Side-chain replacements in a nanobody directed at a Dehalococcoidia ester cyclase

The target was an ester cyclase from a Dehalococcoidia bacterium, possibly a single domain of the protein. Its modelled site comprised helical surface together with neighbouring strand and loop residues. Binding was never measured, and all structures and outcomes described here came from computational prediction.

Target sequence: MDIREIAEKWMQADEIAFQYGDFHGLEEIESPDIIFHMLPAPDIVGFEAHKQYIVNGRKSITDLKQEMEYLTGDGNVCALSFKEQVTLNVDNPRNQISAGSPFHVNALFVLRCQNEKVVEIWMNHSFSTN

Starting nanobody sequence: QVQLVESGGGLVQAGGSLRLSCAASGITLSRFNNGWYRQAPGKERELVAGIGKGEPRTYYADSVKGRFTISRDNAKNTVYLQMNSLKPEDTAVYYCAAFRLGEAGPDYWGQGTQVTVSS

A model of the two together, with the target as the first chain:
Amino acid sequence: MDIREIAEKWMQADEIAFQYGDFHGLEEIESPDIIFHMLPAPDIVGFEAHKQYIVNGRKSITDLKQEMEYLTGDGNVCALSFKEQVTLNVDNPRNQISAGSPFHVNALFVLRCQNEKVVEIWMNHSFSTN
Amino acid sequence: QVQLVESGGGLVQAGGSLRLSCAASGITLSRFNNGWYRQAPGKERELVAGIGKGEPRTYYADSVKGRFTISRDNAKNTVYLQMNSLKPEDTAVYYCAAFRLGEAGPDYWGQGTQVTVSS
């Protein structure tokens, strides 16, 4: 698989994991030792930790619309655009998010791949309301 | 009461096609995420295809992408799985499910329908 094919499999597998709670595809495409840099939050280290992050997020997400787009890639590195509209069942006052009110996430992802698996991800994102 | 009823399973030769149907009563399917799952003997239940609530986005397991198509007829309150180019490894019990994200409440499941693909 070339870098674009790996990225497209990852995007679909990630979306399925969040929407349906099925991790078979994500486990196949991610390295067991994947590192996920979620600036400014602490790193998520390992596929099992990434899976648990998604499991925990799904407990509070009541509506989720996702648009992911491959932007570019060369060799073993690619960049993705990621846009979400999210509704939660809990308040997050620090980010001015109210339960039941949709907010938007805009993110850029950089994926590094090795041996046809995603081994490292950097994400930077912003939130907006209304 | 809520009921999801699958139909359309059966025995088919490899390379053949089947169309599964899941008719719902007691809920409006378009207000839920809908999925087709399958479980082969000795394996975990896995998502095969999904269709989202409202303006439906579709989702497919990599193993069935390009061969299977999920659709929903909101007027008939029914979700379908068109299964083409069937392989022996597609042999499983297929289940229809409906659920909402973030809910601690029940996921709704059908009784399952057997699909057997002979080589």
């Amino acid at each position: 698989m070339d870098i674009r094919e790996i990225a497209e499999k990852w995007m679909q597998a990630d979306e399925i994991a969040f929407q349906y709670g099925d991790f078979h595809g994500l486990e196949e495409i991610e390295s067991p030792d994947i590192i996920f840099h979620m600036l400014p939050a602490p790193d998520i280290v390992g596929f099992e930790a990434h899976k648990q992050y998604i499991v925990n997020g799904r407990k509070s997400i009541t509506d989720l619309k996702q648009e992911m787009e491959y932007l570019t890639g060369d060799g073993n590195v690619c960049a993705l655009s990621f846009k979400e509209q999210v509704t939660l069942n809990v308040d997050n006052p620090r980010n001015q998010i109210s339960a039941g009110s949709p907010f938007h996430v805009n993110a850029l992802f950089v994926l590094r791949c090795q041996n046809e698996k995603v081994v490292e991800i950097w994400m930077n994102h912003s939130f907006s309301t209304n | 009461q809520v009921q999801l009823v699958e139909s359309g399973g059966g025995l088919v030769q490899a390379g053949g096609s089947l169309r599964l149907s899941c008719a719902a009563s007691g809920i409006t399917l378009s207000r839920f995420n809908n999925g087709w799952y399958r479980q082969a003997p000795g394996k975990e239940r896995e998502l095969v295809a999904g269709i989202g609530k409202g303006e439906p986005r579709t989702y497919y397991a990599d193993s069935v992408k390009g061969r299977f198509t999920i659709s929903r007829d909101n007027a008939k309150n029914t979700v379908y799985l068109q299964m083409n180019s069937l392989k022996p490894e597609d042999t499983a019990v297929y289940y229809c499910a409906a659920f909402r994200l973030g809910e601690a409440g029940p996921d709704y499941w059908g009784q399952g329908t057997q699909v057997t693909v002979s080589s």

Residues were numbered sequentially along each chain, without an antibody numbering scheme. Initially, the binder's Leu47, Tyr59 and Phe99 surrounded target Tyr20, while its Leu101 lay against target Gln19, Ile61, Thr62 and Asp63. Binder Lys53, Arg57 and Asp62 formed salt bridges with target Asp63, Glu15 and Lys9, respectively. In each round, a script made replacements in the best design so far, termed the reference, which was superseded only by a variant predicted to bind better.

1. The variant p.Arg100Ser/p.Leu101Ile was evaluated and predicted to bind far more weakly than the reference. Neither residue at CDR3 position 100 made a steady contact. Ile101 kept target Gln19 and Ile61 but exchanged Thr62 and Asp63 for Leu64. Branching nearer the backbone may have suited this surface poorly, although the two replacements were not separated.

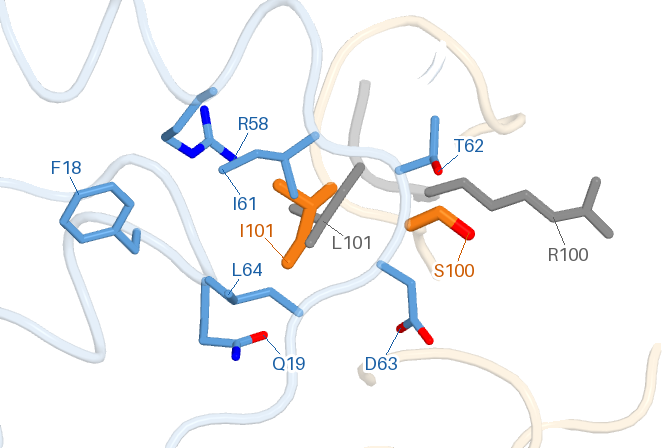
Positions of p.Arg100Ser/p.Leu101Ile near target Gln19 and Ile61 to Leu64, with old side chains in gray, new ones in orange and target residues in blue. The close-ups each come from a single predicted structure, whose polar contacts are dashed; the text follows the consensus of the predictions, so the two can differ.

2. When introduced into the binder, p.Asn34Asp/p.Phe99Ile/p.Pro106Arg improved predicted binding, and this variant became the reference. Asp34 preserved a backbone hydrogen bond to target Tyr20, and Ile99 touched that ring as phenylalanine had. Position 106 remained without steady contact. Binder Asn33 gained hydrogen bonds to target Gln19 and contact with Tyr20, suggesting an indirect benefit that could not be assigned to one replacement.

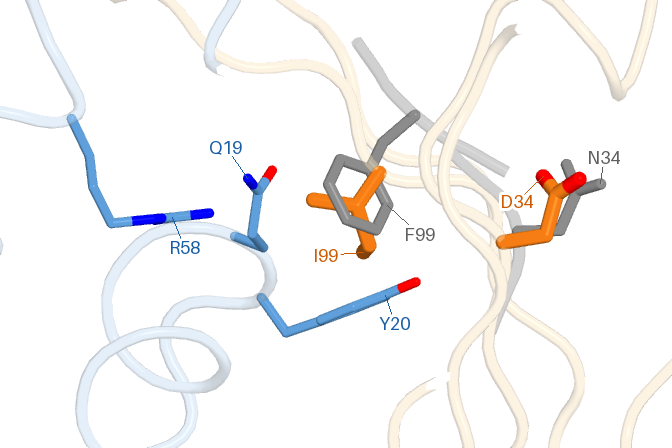
The replacements p.Asn34Asp and p.Phe99Ile, with target Gln19, Tyr20 and Arg58.

3. The computed affinity of p.Lys53Ser/p.Glu103Asp was seemingly about the same as that of the reference, which was retained. Ser53 gave up the salt bridge to target Asp63. The shorter Asp103 kept the main-chain hydrogen bond with target Lys59 but no longer packed against it. The salt bridge therefore appeared dispensable, perhaps because water competes effectively for surface charges.

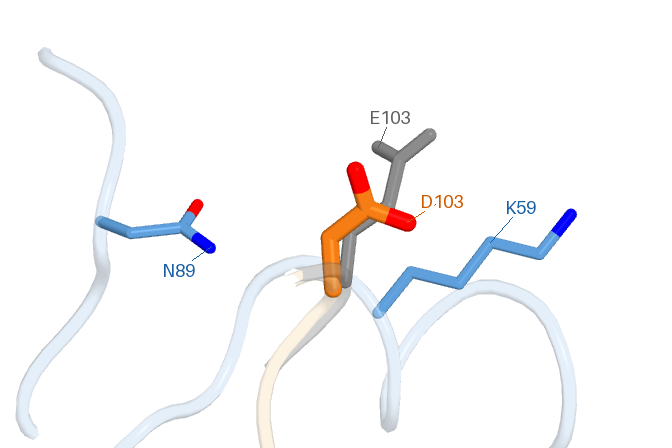
The p.Glu103Asp replacement, with target Lys59 and Asn89.

4. Versus the reference, p.Gly50Asp/p.Leu101Lys was probably a much weaker binder, according to the prediction. The variant could not be placed reliably on the target. Gly50 had grazed target Tyr20, and Leu101 had rested against target Arg58, Ile61 and Thr62. Crowding at the former position or a positive charge near Arg58 could each have been responsible.

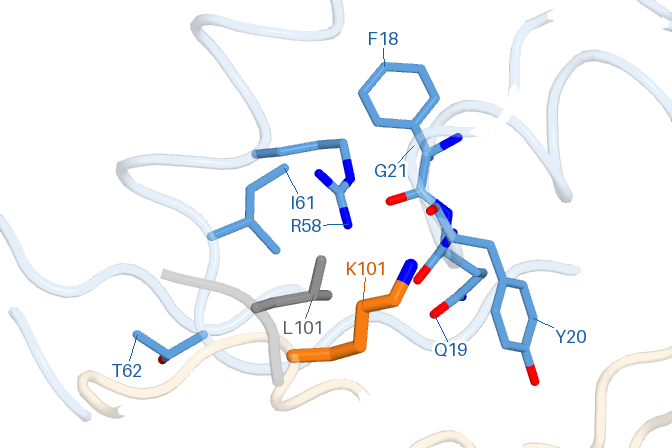
The p.Leu101Lys replacement, overlaid on the earlier design's pose, with target Arg58, Ile61 and Thr62.

5. The pair p.Arg57Lys/p.Tyr59Leu could be called a gain for predicted binding, and it was carried forward. Lys57 maintained the salt bridge with target Glu15 and added a hydrogen bond to the backbone of target Gln66. Leu59 covered target Glu15, Ile16 and Tyr20, as tyrosine had. The new bond, a better fit of the smaller hydrophobic side chain, or both may have helped.

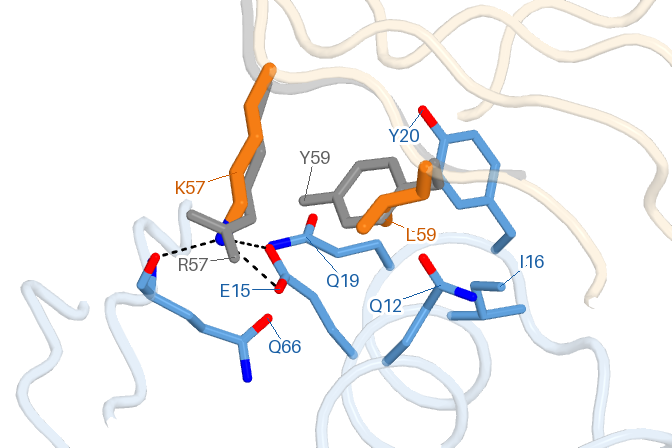
The CDR2 replacements p.Arg57Lys/p.Tyr59Leu, with target Glu15, Ile16, Tyr20 and Gln66.

6. With p.Gly35Tyr/p.Leu59Phe applied, predicted binding was greatly reduced, and no trustworthy pose emerged. Gly35 had lightly touched target Tyr20, which Leu59 also contacted. Since position 59 had previously accommodated tyrosine, a ring in place of Gly35 seemed the likelier obstruction.

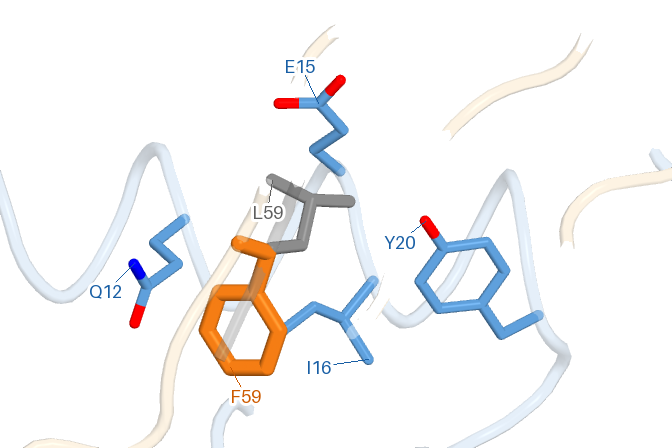
The p.Leu59Phe replacement, with target Gln12, Glu15, Ile16 and Tyr20.

7. On evaluation, p.Ile99Val/p.Leu101Ala was predicted to bind more weakly than the reference. Val99 still met target Tyr20, but Ala101 contacted target Leu64 instead of Arg58, Ile61 and Thr62. Binder Gly102 lost its main-chain hydrogen bonds with target Arg58 and Ile61. Leucine's bulk may have helped to hold CDR3 in position for those bonds.

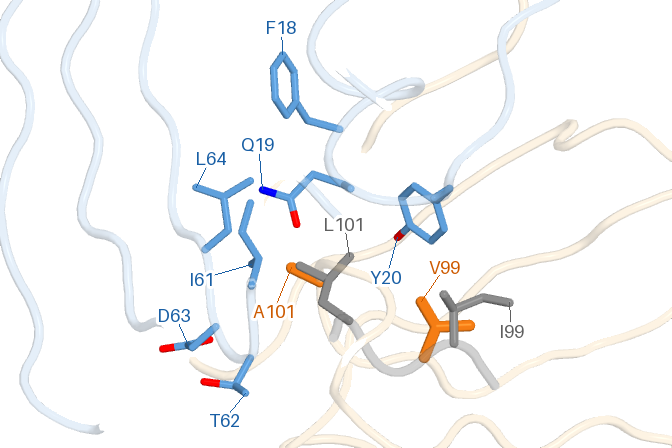
The replacements p.Ile99Val/p.Leu101Ala, with target Tyr20 and Ile61 to Leu64.

8. Introducing p.Asp34Phe/p.Gly102Trp impaired modelled binding. Phe34 only brushed target Tyr20, without the earlier backbone hydrogen bond. Trp102 lay against target Thr62 but lacked glycine's bonds to target Arg58 and Ile61, and binder Glu103 lost its bond to target Lys59. The added aromatic surface apparently did not compensate for the disrupted backbone pairing.

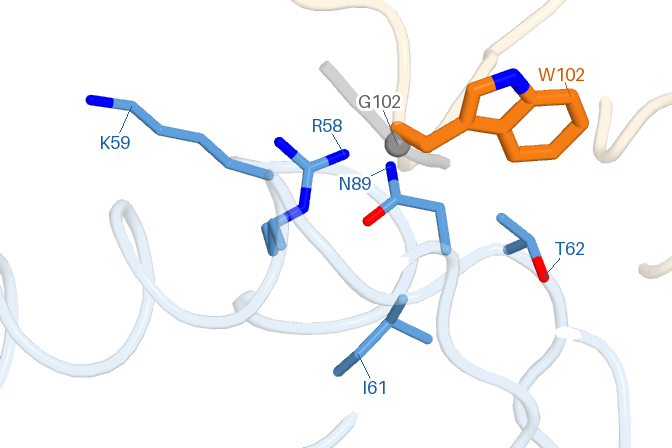
The p.Gly102Trp replacement, with target Arg58, Lys59, Ile61 and Thr62.

9. For p.Leu59Tyr/p.Gly102Ser/p.Glu103Asp, the predicted affinity was seemingly lower than that of the reference. Tyr59 contacted the same target residues as leucine. Ser102 kept the main-chain bond with target Ile61 but not that with Arg58, and Asp103 was left in marginal contact with target Lys59. A looser CDR3 attachment was one plausible cause.

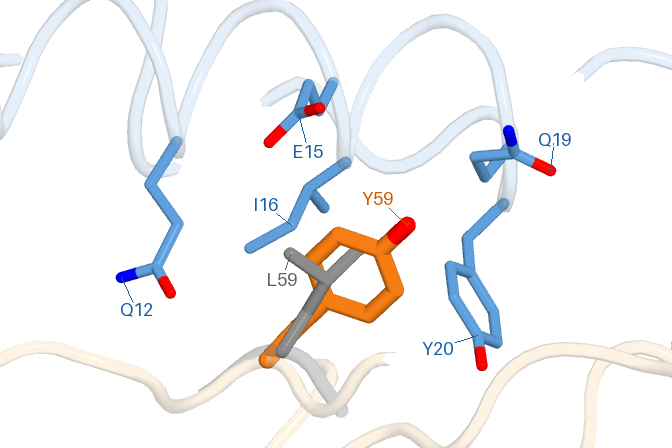
The p.Leu59Tyr replacement, with target Glu15, Ile16 and Tyr20.

10. Compared with the reference, p.Asp34Asn/p.Leu59Tyr/p.Leu101Ile was probably the weaker binder in the model. The restored Asn34 and Tyr59 reproduced the contacts of the residues they displaced. Ile101 gained target Gln19 and Leu64 but left Thr62, and binder Glu103 lost its main-chain bond with target Lys59. As in round 1, isoleucine seemed to seat differently from leucine despite their equal size.

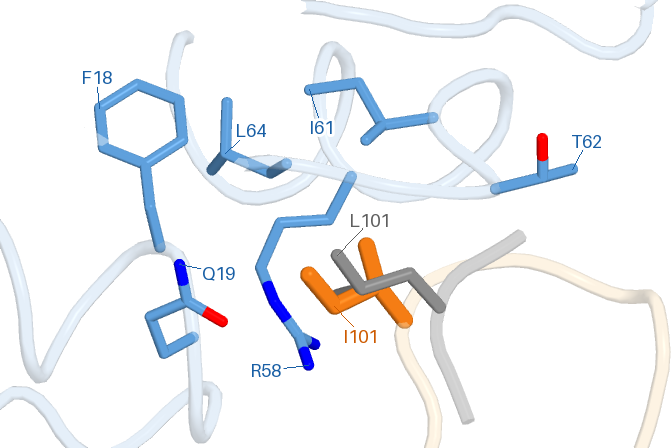
The p.Leu101Ile replacement, with target Gln19, Arg58, Ile61, Thr62 and Leu64.

11. The combination p.Gly102Ser/p.Glu103Asp amounted to a loss for predicted binding. Ser102 retained glycine's main-chain bonds, added hydrogen bonds to target Asn89 and the Lys59 backbone, and touched target Thr62. Asp103, however, lost its main-chain bond with Lys59, and binder Leu101 lost contact with target Arg58. The new contacts thus brought no net benefit, and the decline in round 9 need not have involved Tyr59.

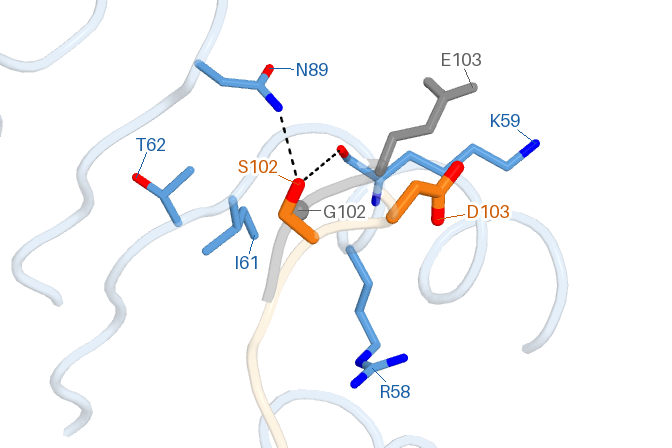
The replacements p.Gly102Ser/p.Glu103Asp, with target Arg58, Lys59, Ile61, Thr62 and Asn89.

12. With p.Leu59Phe/p.Gly102Ser in place, binding was predicted to be reduced. Phe59 preserved leucine's contacts with target Glu15, Ile16 and Tyr20. Ser102 touched target Thr62, but its main-chain bond with target Arg58 disappeared, as did that between binder Glu103 and target Lys59. The recurring decline with serine suggested that this loop favoured the conformational freedom of glycine.

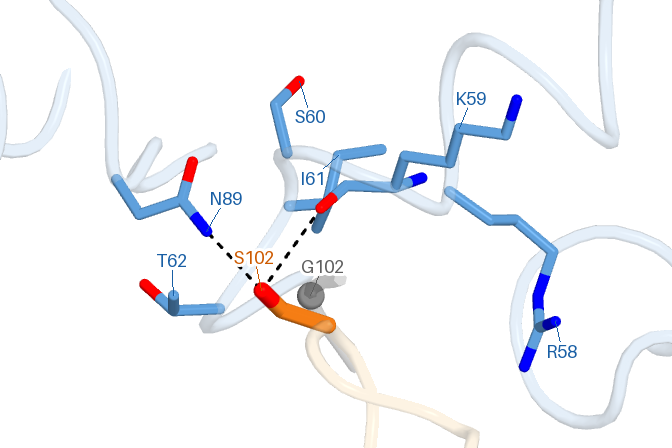
The p.Gly102Ser replacement, with target Arg58 to Thr62 and Asn89.

13. The variant p.Gly50Leu/p.Leu59Glu was assessed and predicted to bind much more weakly, with no dependable model of the complex. Leu50 added bulk where glycine had sat close to target Tyr20. Glu59 put a negative charge at a position facing target Glu15 and the nonpolar Ile16. Either could have disturbed the interface.

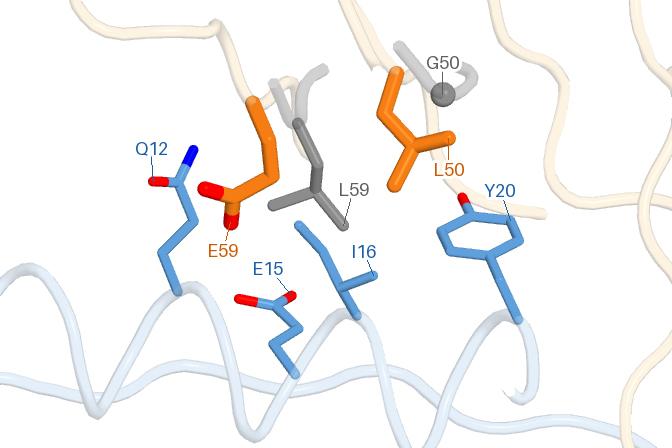
The replacements p.Gly50Leu/p.Leu59Glu, with target Glu15, Ile16 and Tyr20.

14. When introduced, p.Leu101Met/p.Glu103Trp severely impaired predicted binding and left the pose uncertain. Methionine removed the branched shape that had fitted against target Arg58, Ile61 and Thr62, while tryptophan replaced an acidic residue beside target Lys59 with a large ring. Without reliable contacts, neither could be singled out.

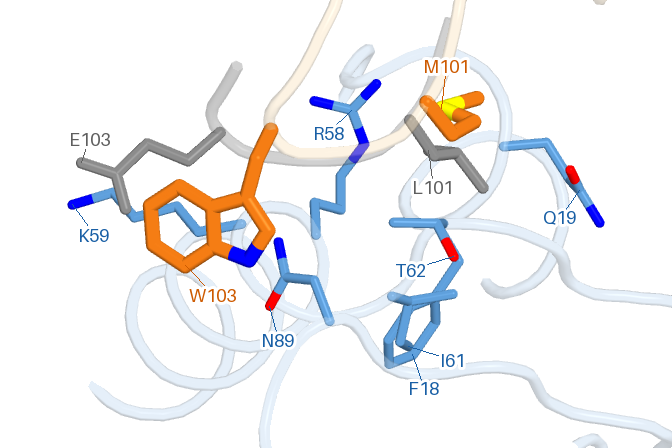
The replacements p.Leu101Met/p.Glu103Trp, overlaid on the earlier design's pose, with target Arg58, Lys59, Ile61 and Thr62.

15. The modelled affinity of p.Gly50Ala/p.Leu101Ile appeared far lower than that of the reference. Ala50 pressed against target Tyr20, which gained a hydrogen bond from the backbone of binder Gly52 but lost that from binder Asp34. Ile101 again left target Thr62 and reached Leu64. Even a methyl group may have displaced Tyr20, although Ile101 had also accompanied earlier declines.

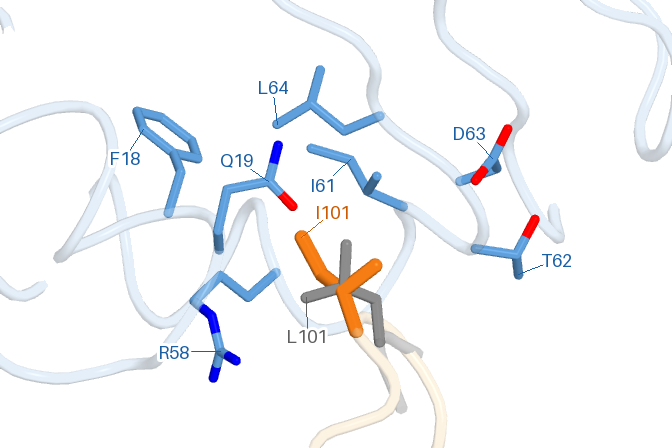
The p.Leu101Ile replacement, with target Gln19, Arg58 and Ile61 to Leu64.

16. Against the reference, p.Gly50Arg/p.Leu59Met was probably a far weaker binder by prediction, and its placement was unresolved. Methionine preserved the hydrophobic character of position 59, whereas arginine put a long, charged side chain where glycine had adjoined target Tyr20. Arg50 was thus the more likely cause.

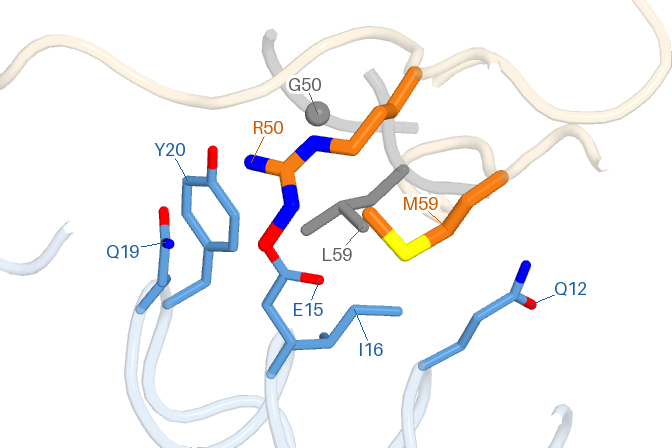
The replacements p.Gly50Arg/p.Leu59Met, with target Glu15, Ile16 and Tyr20.

17. The pair p.Gly52Thr/p.Arg100Ser counted as a gain for predicted binding and became the reference. Where Gly52 had skimmed target Tyr20, Thr52 rested against target Gln19, which also gained contacts with binder Asn33, Leu59 and Leu101. Ser100 lightly touched target Arg58, and removing arginine may have eased charge repulsion there. Its presence in this variant also pointed towards Ile101 as the liability in round 1.

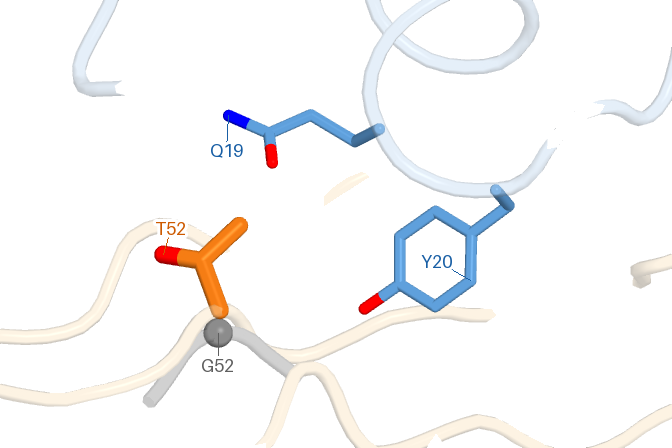
The p.Gly52Thr replacement, with target Gln19 and Tyr20.

18. With p.Asp34Asn/p.Gly50Arg applied, expected binding was sharply reduced. Asn34 kept the backbone hydrogen bond to target Tyr20. Arg50 contacted that ring and formed a salt bridge with target Glu15, but framework Leu47 lost its contact with Tyr20 and its backbone bond to target Asp22. Framework Glu46 also parted from target His24. The large side chain had presumably pushed the framework away.

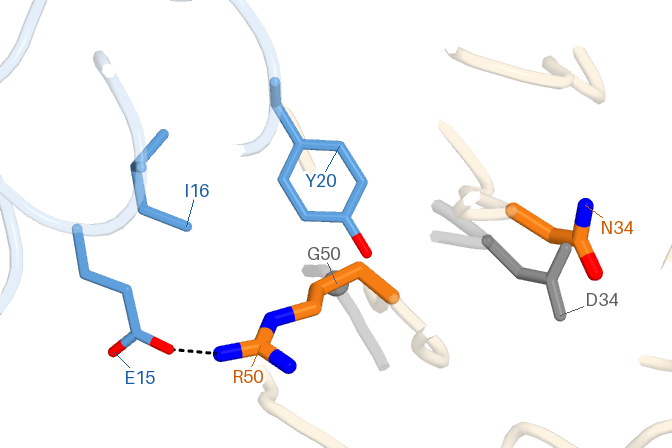
The replacements p.Asp34Asn/p.Gly50Arg, with target Glu15, Ile16 and Tyr20.

The best design overall was that of round 17, which carried p.Asn34Asp/p.Gly52Thr/p.Arg57Lys/p.Tyr59Leu/p.Phe99Ile/p.Arg100Ser/p.Pro106Arg. It was predicted to bind far better than the starting nanobody, with a confidently modelled interface.

Final nanobody sequence: QVQLVESGGGLVQAGGSLRLSCAASGITLSRFNDGWYRQAPGKERELVAGITKGEPKTLYADSVKGRFTISRDNAKNTVYLQMNSLKPEDTAVYYCAAISLGEAGRDYWGQGTQVTVSS

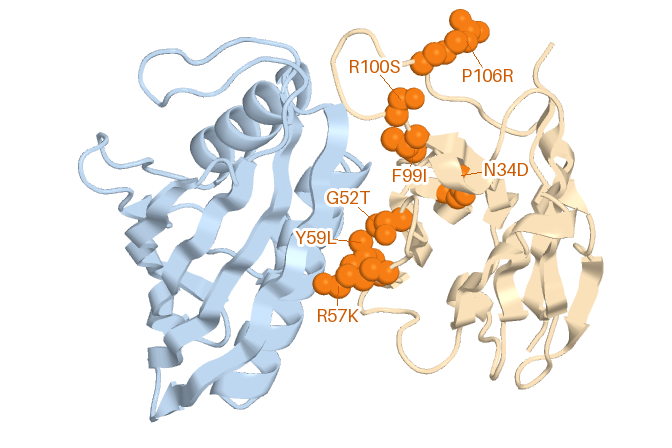
The final complex, with the target in pale blue, the binder in pale orange and side chains differing from the start as orange spheres.

Because replacements were always made in combination, preferences at individual positions remained inferences. The predictions favoured a close enclosure of target Tyr20, with aliphatic side chains at binder positions 47, 59 and 99 and backbone hydrogen bonds from positions 34 and 51. The small polar binder residues Asn33 and Thr52 suited target Gln19. In CDR3, the preferred arrangement was Leu101 against target Ile61 and Thr62, followed by Gly102 and Glu103 pairing with the target backbone at Arg58, Lys59 and Ile61. Binder Lys57 and Asp62 complemented target Glu15 and Lys9, whereas the salt bridge from binder Lys53 appeared optional.

The predictions argued against any tested side chain in place of binder Gly50 or Gly102, any tested substitute for Leu101 and, more tentatively, a ring at position 35. Overall, they favoured preserving the fit around target Tyr20 and the CDR3 backbone pairing over adding bulk or polar contacts at their expense.